# Substitutions in a nanobody directed at an eCIS core domain-containing protein

The starting design was a nanobody modelled against an eCIS core domain-containing protein from Actinoplanes nipponensis. All structures and outcomes here are computed predictions, and real binding may differ. Residues are numbered sequentially along each chain, not by an antibody scheme.

Target sequence: MRTNRDVLDHGPGTPMTLENVQAIAGRMGIDLRDVDVVIITDPEEIRYLDHMDAGAYTPSELHGAQIRLGPASFADEESLAATIAHEHTHVRQQRDGEHLSRPLRELEDTAYASEGPALERLRDNQP

Starting nanobody: QVQLQESGGGLVQAGGSLRLSCTYSGQIFSTNAMGWFRQAPGKERETVATITLSGTITQYADAVKGRFTISRDNAKDTVYLEMNSLKPEDTAVYYCASDDVRGGRMTILNWGQGTQVTVSS

Predicted complex (target, then binder):
Amino acid sequence: MRTNRDVLDHGPGTPMTLENVQAIAGRMGIDLRDVDVVIITDPEEIRYLDHMDAGAYTPSELHGAQIRLGPASFADEESLAATIAHEHTHVRQQRDGEHLSRPLRELEDTAYASEGPALERLRDNQP
Amino acid sequence: QVQLQESGGGLVQAGGSLRLSCTYSGQIFSTNAMGWFRQAPGKERETVATITLSGTITQYADAVKGRFTISRDNAKDTVYLEMNSLKPEDTAVYYCASDDVRGGRMTILNWGQGTQVTVSS
Repeated sequence: MRTNRDVLDHGPGTPMTLENVQAIAGRMGIDLRDVDVVIITDPEEIRYLDHMDAGAYTPSELHGAQIRLGPASFADEESLAATIAHEHTHVRQQRDGEHLSRPLRELEDTAYASEGPALERLRDNQP
Repeated sequence: QVQLQESGGGLVQAGGSLRLSCTYSGQIFSTNAMGWFRQAPGKERETVATITLSGTITQYADAVKGRFTISRDNAKDTVYLEMNSLKPEDTAVYYCASDDVRGGRMTILNWGQGTQVTVSS
């Protein structure tokens, strides 16, 4: 897996823009209109993500509905798509209050399980 | 990891005021947020107010807008909830919460022990 540092140093495989994020989400049938999507530029936050071997995360509900995408999420189109599906699942889990009662492992398993079907939709809805 | 301790609860007459304090310790990243939640007997826990480390207020519950103010003093490692024009329906255990950055793809909440607020008529 490409790190956030590697993508910053050597360039992304898909555009690091909100327009691209929205286009990829749309091809998977994922609506991001009421989600604050942030592309991470802060170096401290990027180092933290690489320490955790992560390309993105969903912060707690204390931030509202938000998805934070590091450069590693933009390694290629399918990486971005899988990441969007994964983090959007966490946003839905927060909205439904699942995070208040379910173990984190269970929440992550569900988010990982969402990636395959989302990638199939992406491939089926080519531009 | 963040440890949280609430204080300032008590009994107050309707129309009165209270100030809740939440002292935190442990590592906090610049993107972390904190907030106040409450739970009345027989009801689900609900968000009251949330604030980022930089002081941006991200949420107030509709029921408390104009009456409650969340604020933060990073020099004292403390988040406050100033509660004015208190009503009997504000009676609840009030909990402080913060981001717990030990997680992976989803940040979870770390909770204080709670402080009782009772508003009598």

The binder's CDR3 loop made most of the interface. Its Arg105 and Thr107 paired backbone to backbone with target Thr58, and Arg105 formed a salt bridge with target Glu87. Binder Ala33, Phe37, Thr50 and Leu109 surrounded target Leu62, while binder Phe29 rested on target Tyr48. This design was the first reference, and each mutant was made from and compared with the reference then current.

## Threonine 50 to tryptophan, valine 101 to isoleucine, leucine 109 to glutamate

Binder Thr50 and Leu109 both touched target Leu62, and the Val101 backbone hydrogen-bonded to target Tyr48. The mutant was predicted to be severely damaging and could not be placed reliably. Bulk or charge beside target Leu62 may have been responsible.

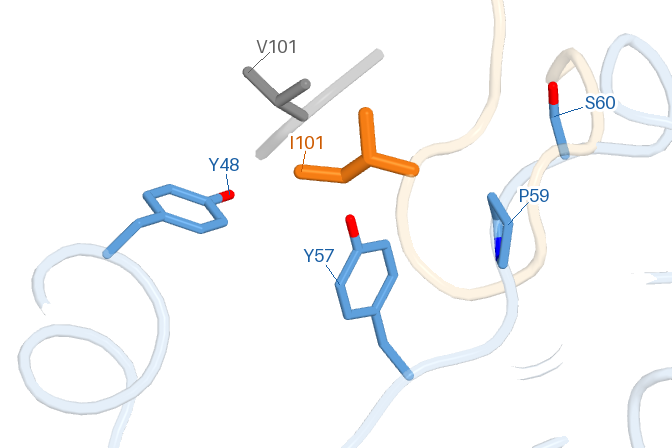
Valine 101 to isoleucine, overlaid on the reference pose, with the old side chain gray, the new one orange and target Tyr48, Tyr57, Pro59 and Ser60 blue. The close-ups each come from a single predicted structure, whose polar contacts are dashed; a bond that most other predictions lack is treated as absent in the text.

## Valine 101 to serine, arginine 105 to lysine, leucine 109 to lysine

Binder Val101, Arg105 and Leu109 engaged target Tyr48, Glu87 and Leu62, respectively. The modelled interaction became far weaker, with no dependable binding mode. Lysine keeps arginine's charge but not its hydrogen-bonding geometry, one possible cause among the three changes.

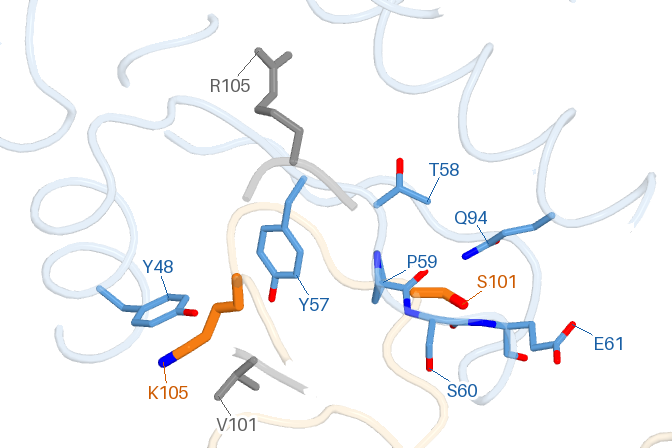
Arginine 105 to lysine and valine 101 to serine, overlaid on the reference pose, with target Tyr48, Tyr57 and Thr58.

## Asparagine 32 to tyrosine, methionine 106 to phenylalanine, threonine 107 to leucine

Binder Asn32 had no lasting contact, Met106 lay against target His90, Gln94 and His99, and Thr107 against target Pro59 and Ser60. Together the substitutions were predicted to be highly damaging. The complex was uncertain, perhaps because larger side chains crowded the backbone pairing.

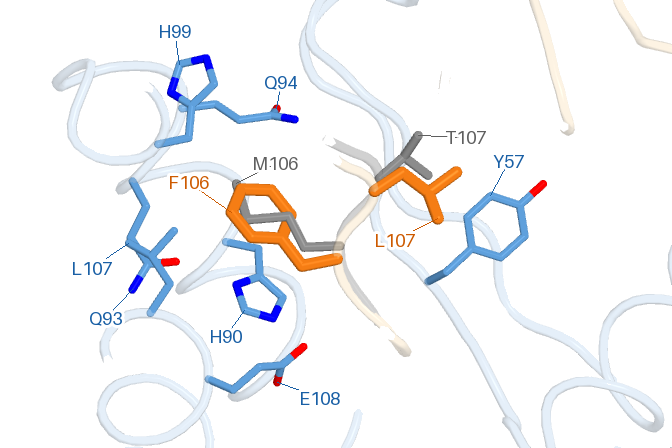
Methionine 106 to phenylalanine and threonine 107 to leucine, with target Tyr57, His90 and His99.

## Methionine 34 to valine, methionine 106 to tryptophan, leucine 109 to glutamine

Binder Met34 grazed target Leu62, Leu109 pressed against it, and Met106 met target His90. Predicted binding fell sharply, and no trustworthy arrangement emerged. An aromatic ring at binder position 106 may have been too large, although it was never tested alone.

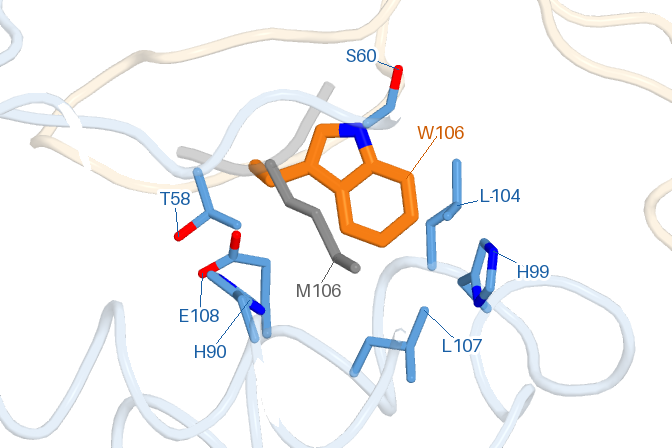
Methionine 106 to tryptophan, with target His90, His99 and Leu104.

## Glycine 35 to tryptophan

Binder Gly35 was only just in contact with target Leu62. This single substitution made the modelled interaction much weaker and left the placement unresolved. The indole probably took space that the target leucine needed.

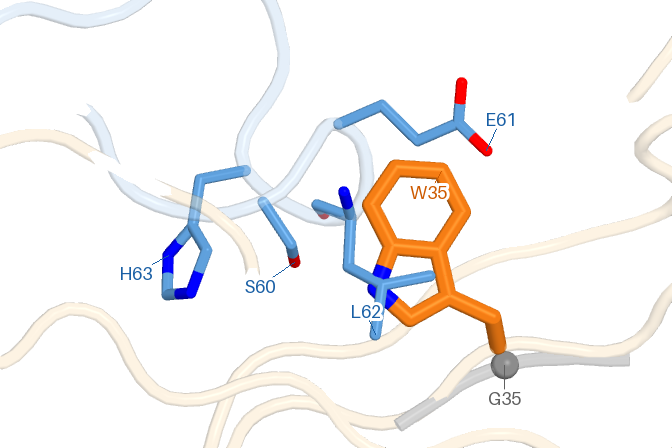
Glycine 35 to tryptophan, overlaid on the reference pose, with target Ser60 to His63.

## Glycine 103 to asparagine

Binder Gly103 brushed target Tyr48, Met52 and Leu104. The substitution was predicted to be tolerated, with essentially no change, and was not kept. Asparagine still only skimmed the latter two, suggesting spare room. Elsewhere, a hydrogen bond to target Thr58 appeared and contacts with target Ala56 and Glu61 lapsed.

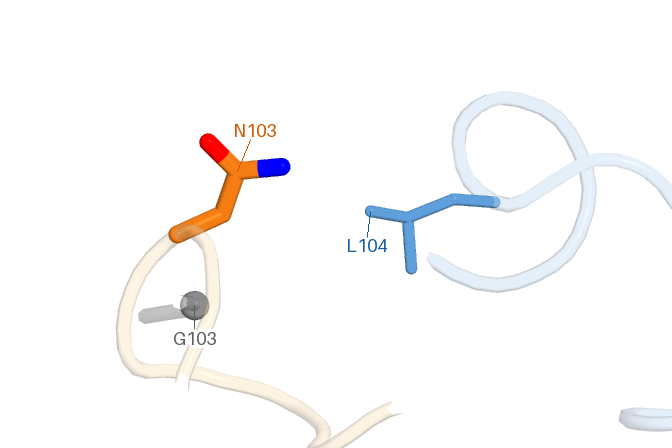
Glycine 103 to asparagine with target Leu104, the reference overlaid on the mutant's pose.

## Glycine 103 to asparagine, glycine 104 to serine, methionine 106 to leucine

Both binder glycines lightly touched target Met52, and Met106 lay against target His90, Gln94 and His99. The modelled interaction grew stronger, and this mutant became the reference. Binder Ser104 hydrogen-bonded to target Glu108, and Leu106 settled against target Thr58, His90 and Leu104. Since asparagine alone had been neutral, these contacts plausibly contributed, despite losses at binder Thr50 and Arg105.

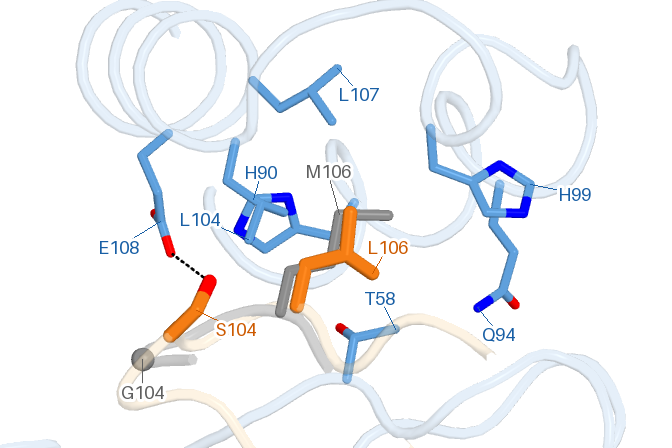
Methionine 106 to leucine and glycine 104 to serine, with target Thr58, His90, Leu104 and Glu108.

## Aspartate 99 to histidine, arginine 102 to isoleucine, leucine 109 to lysine

Binder Asp99 hydrogen-bonded to target Ser60 and His63, Arg102 grazed target Tyr48, and Leu109 covered target Ser60 to Leu62. The combination was predicted to be damaging. The nanobody sat differently, with its Ile102 against target Leu104 and the former contacts of positions 99 and 109 gone, suggesting that these had held its orientation.

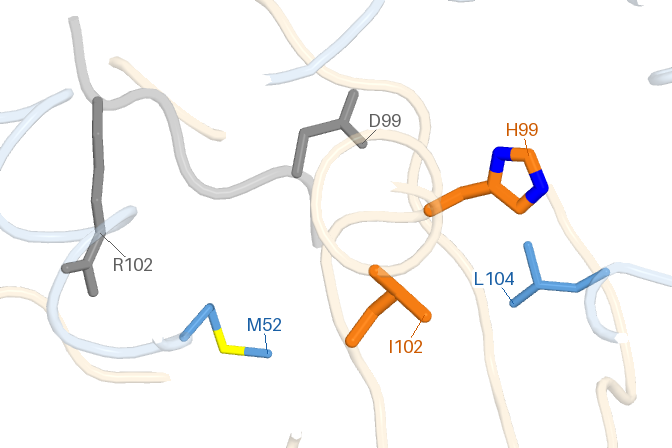
Aspartate 99 to histidine and arginine 102 to isoleucine with target Met52 and Leu104, the reference overlaid on the mutant's pose.

## Serine 30 to asparagine, glycine 35 to phenylalanine, arginine 105 to tyrosine

Binder Ser30 and Gly35 skimmed target Glu44 and Leu62, respectively, while Arg105 paired with target Glu87. A far weaker modelled interaction resulted, without a credible complex. Crowding at position 35 and loss of the arginine's charge were both plausible causes.

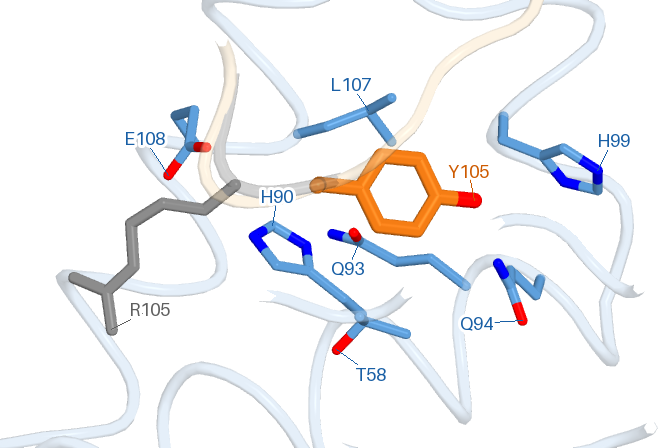
Arginine 105 to tyrosine, with target Thr58, His90 and Glu108.

## Threonine 50 to aspartate

In this reference, binder Thr50 had only marginal contact with target Leu62. Aspartate was predicted to be damaging. It packed against that leucine, where shielding a carboxylate from water was probably costly.

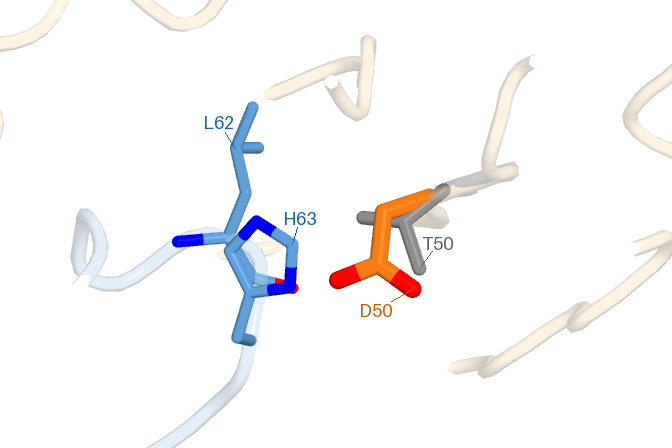
Threonine 50 to aspartate, with target Leu62 and His63.

## Threonine 31 to serine, valine 101 to leucine, isoleucine 108 to leucine

Binder Val101 rested on target Tyr48, while Thr31 and Ile108 made faint contacts, including target Glu45 and Leu104, respectively. The set was predicted to be advantageous and was carried forward. Binder Ser31 hydrogen-bonded to target Glu45, which binder Phe29 now also touched. Binder Leu101 stayed on target Tyr48, and Leu108 reached target His99. These modest shape changes apparently improved the fit, though none was isolated.

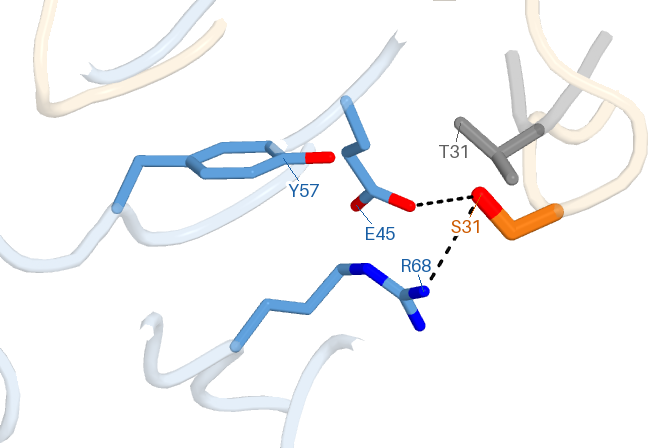
Threonine 31 to serine, with target Glu45, Tyr57 and Arg68.

## Phenylalanine 29 to tyrosine, aspartate 99 to methionine, arginine 105 to tryptophan

Binder Phe29 lay on target Glu44, Glu45 and Tyr48, Asp99 bonded to target Ser60 and His63, and Arg105 to target Glu87. The modelled interaction weakened greatly. No reliable placement remained, perhaps because two charged anchors were removed together.

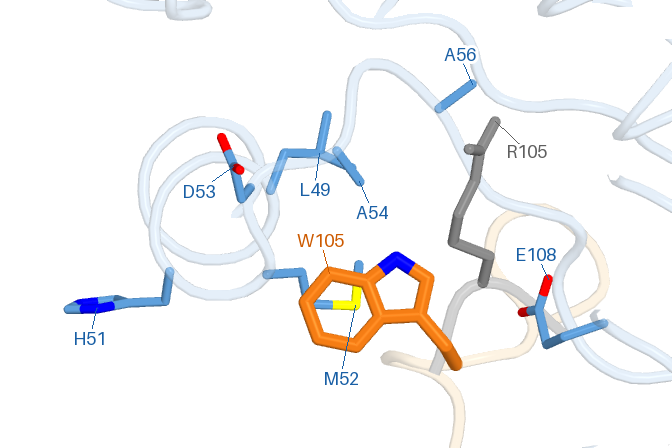
Arginine 105 to tryptophan, overlaid on the reference pose, with target Met52, Ala54 and Ala56.

## Arginine 102 to asparagine

Binder Arg102 scarcely reached target Tyr48. Asparagine was predicted to be advantageous and entered the reference. Its own contacts were faint, but binder Ser104 regained its hydrogen bond to target Glu108, and binder Arg105 packed against target Tyr57. The benefit may have come indirectly, through loop shape.

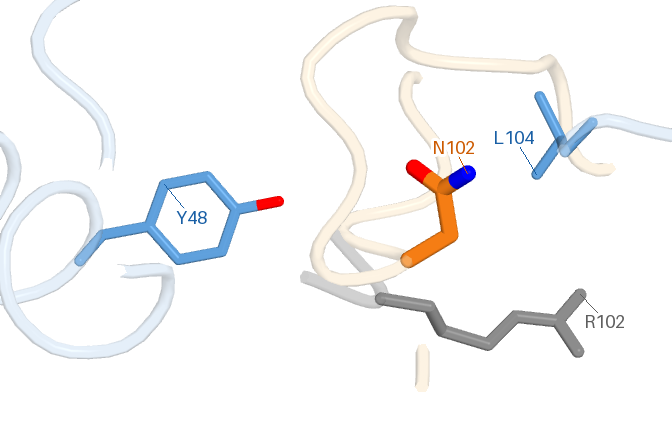
Arginine 102 to asparagine, with target Tyr48 and Leu104.

## Threonine 50 to alanine, aspartate 99 to glutamate, aspartate 100 to tryptophan

Binder Thr50 lay against target Leu62, Asp99 bonded to target Ser60 and His63, and Asp100 had no consistent partner. The modelled interaction became much stronger, making this mutant the reference. Binder Ala50 kept the leucine contact, and the longer Glu99 kept both bonds while adding one to the target Ser60 backbone. Binder Ser30 and Ser31 gained hydrogen bonds to target Asp42 and His63, respectively. Glutamate's reach may have helped, but the substitutions were not separated, and binder Trp100 made no steady contact that would explain a role.

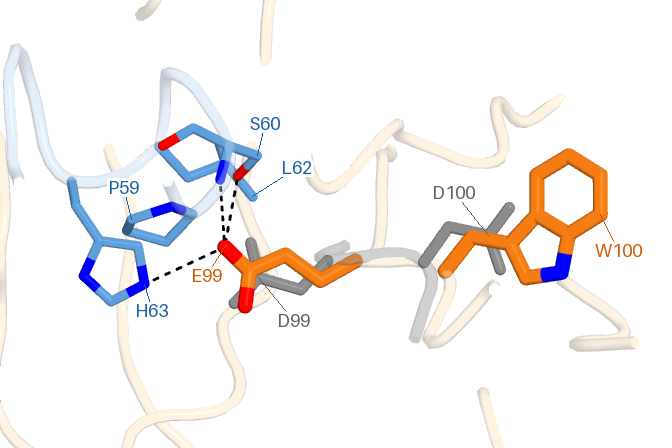
Aspartate 99 to glutamate and aspartate 100 to tryptophan, with target Ser60, Leu62 and His63.

## Asparagine 103 to glycine, threonine 107 to valine, leucine 108 to threonine

Binder Asn103 engaged target Tyr48 and Met52, Thr107 lay along target Thr58 to Ser60, and Leu108 met target His99 and Leu104. This mutant was predicted to be damaging. Binder Val107 preserved the backbone pairing, but Gly103 and Thr108 retained only glancing contacts, so lost packing was a likely cause.

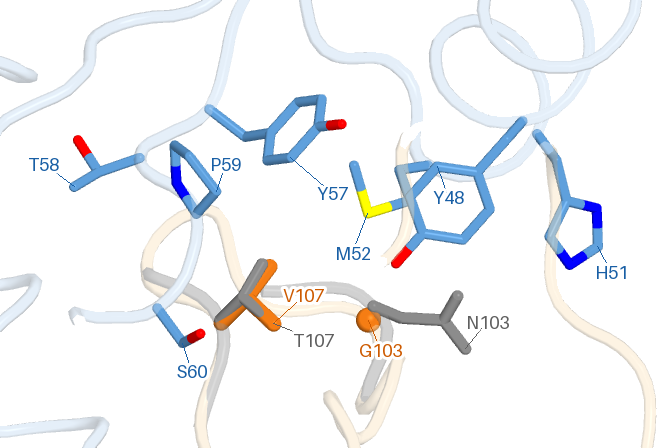
Threonine 107 to valine and asparagine 103 to glycine, with target Tyr48, Met52, Tyr57 and Thr58.

## Alanine 33 to leucine

Binder Ala33 sat against target Leu62 and His63. With leucine, the modelled interaction was far weaker. It touched the same residues, but binder Ser30 and Ser31 lost their bonds to target Asp42 and Glu45, suggesting that the added bulk displaced CDR1.

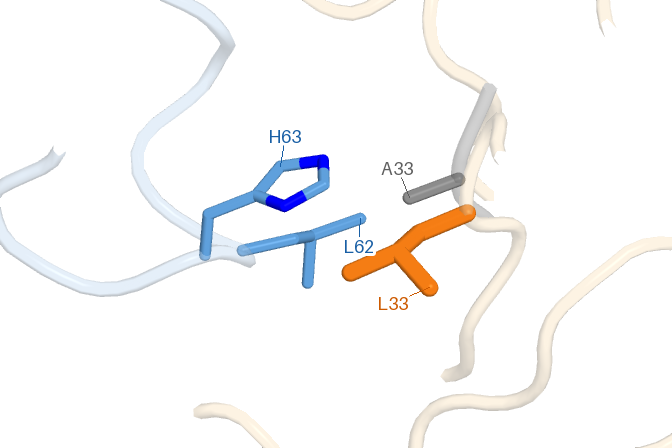
Alanine 33 to leucine, with target Leu62 and His63.

## Serine 30 to tyrosine, leucine 101 to glycine, serine 104 to alanine

Binder Ser30 and Ser104 hydrogen-bonded to target Asp42 and Glu108, respectively, and Leu101 rested on target Tyr48. The predicted damage was large. Binder Tyr30 kept a bond to target Asp42 and lay on the adjoining helix, but binder Phe29 and Ser31 lost contacts there. Binder Gly101 and Ala104 hardly reached the target. These losses probably outweighed the new packing.

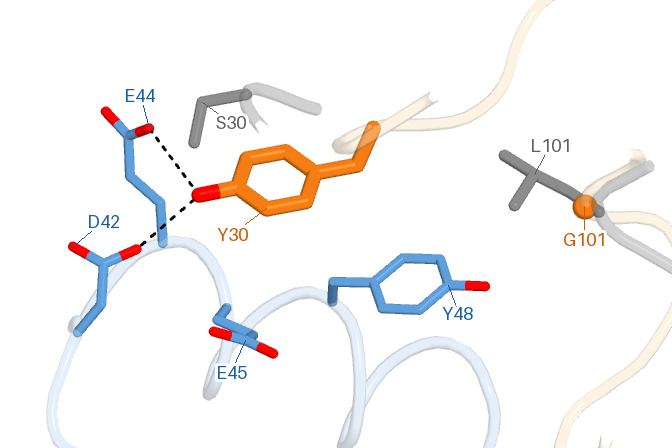
Serine 30 to tyrosine and leucine 101 to glycine with target Asp42, Glu44, Glu45 and Tyr48, the reference overlaid on the mutant's pose.

## The resulting design

The best design was the mutant that introduced Ala50, Glu99 and Trp100, and it also carried Ser31, Leu101, Asn102, Asn103, Ser104, Leu106 and Leu108. Its interface was confidently modelled, and its predicted interaction was far stronger than the starting design's.

Final nanobody: QVQLQESGGGLVQAGGSLRLSCTYSGQIFSSNAMGWFRQAPGKERETVAAITLSGTITQYADAVKGRFTISRDNAKDTVYLEMNSLKPEDTAVYYCASEWLNNSRLTLLNWGQGTQVTVSS

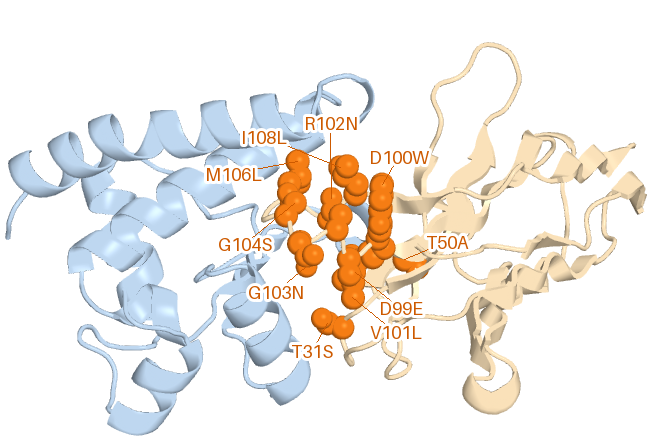
The whole final complex, with the target pale blue, the binder pale orange and side chains differing from the start as orange spheres.

The predictions favored a CDR3 that paired with the target Thr58 backbone, with binder Arg105 facing target Glu87 and an acid at position 99, glutamate in the best design, reaching target Ser60 and His63. Favored designs had leucines at binder positions 101, 106, 108 and 109, Phe29 on target Tyr48, and serines at 30, 31 and 104 bonding to target carboxylates. Asparagine was preferred to arginine at binder position 102.

Around target Leu62, the predictions favored small, uncharged residues at binder positions 33, 35 and 50. The clearest things to avoid were bulk at 33 or 35 and aspartate at 50. Replacing Arg105, or placing aromatics at 106 or polar residues at 109, was also disfavored, though only tested alongside other substitutions.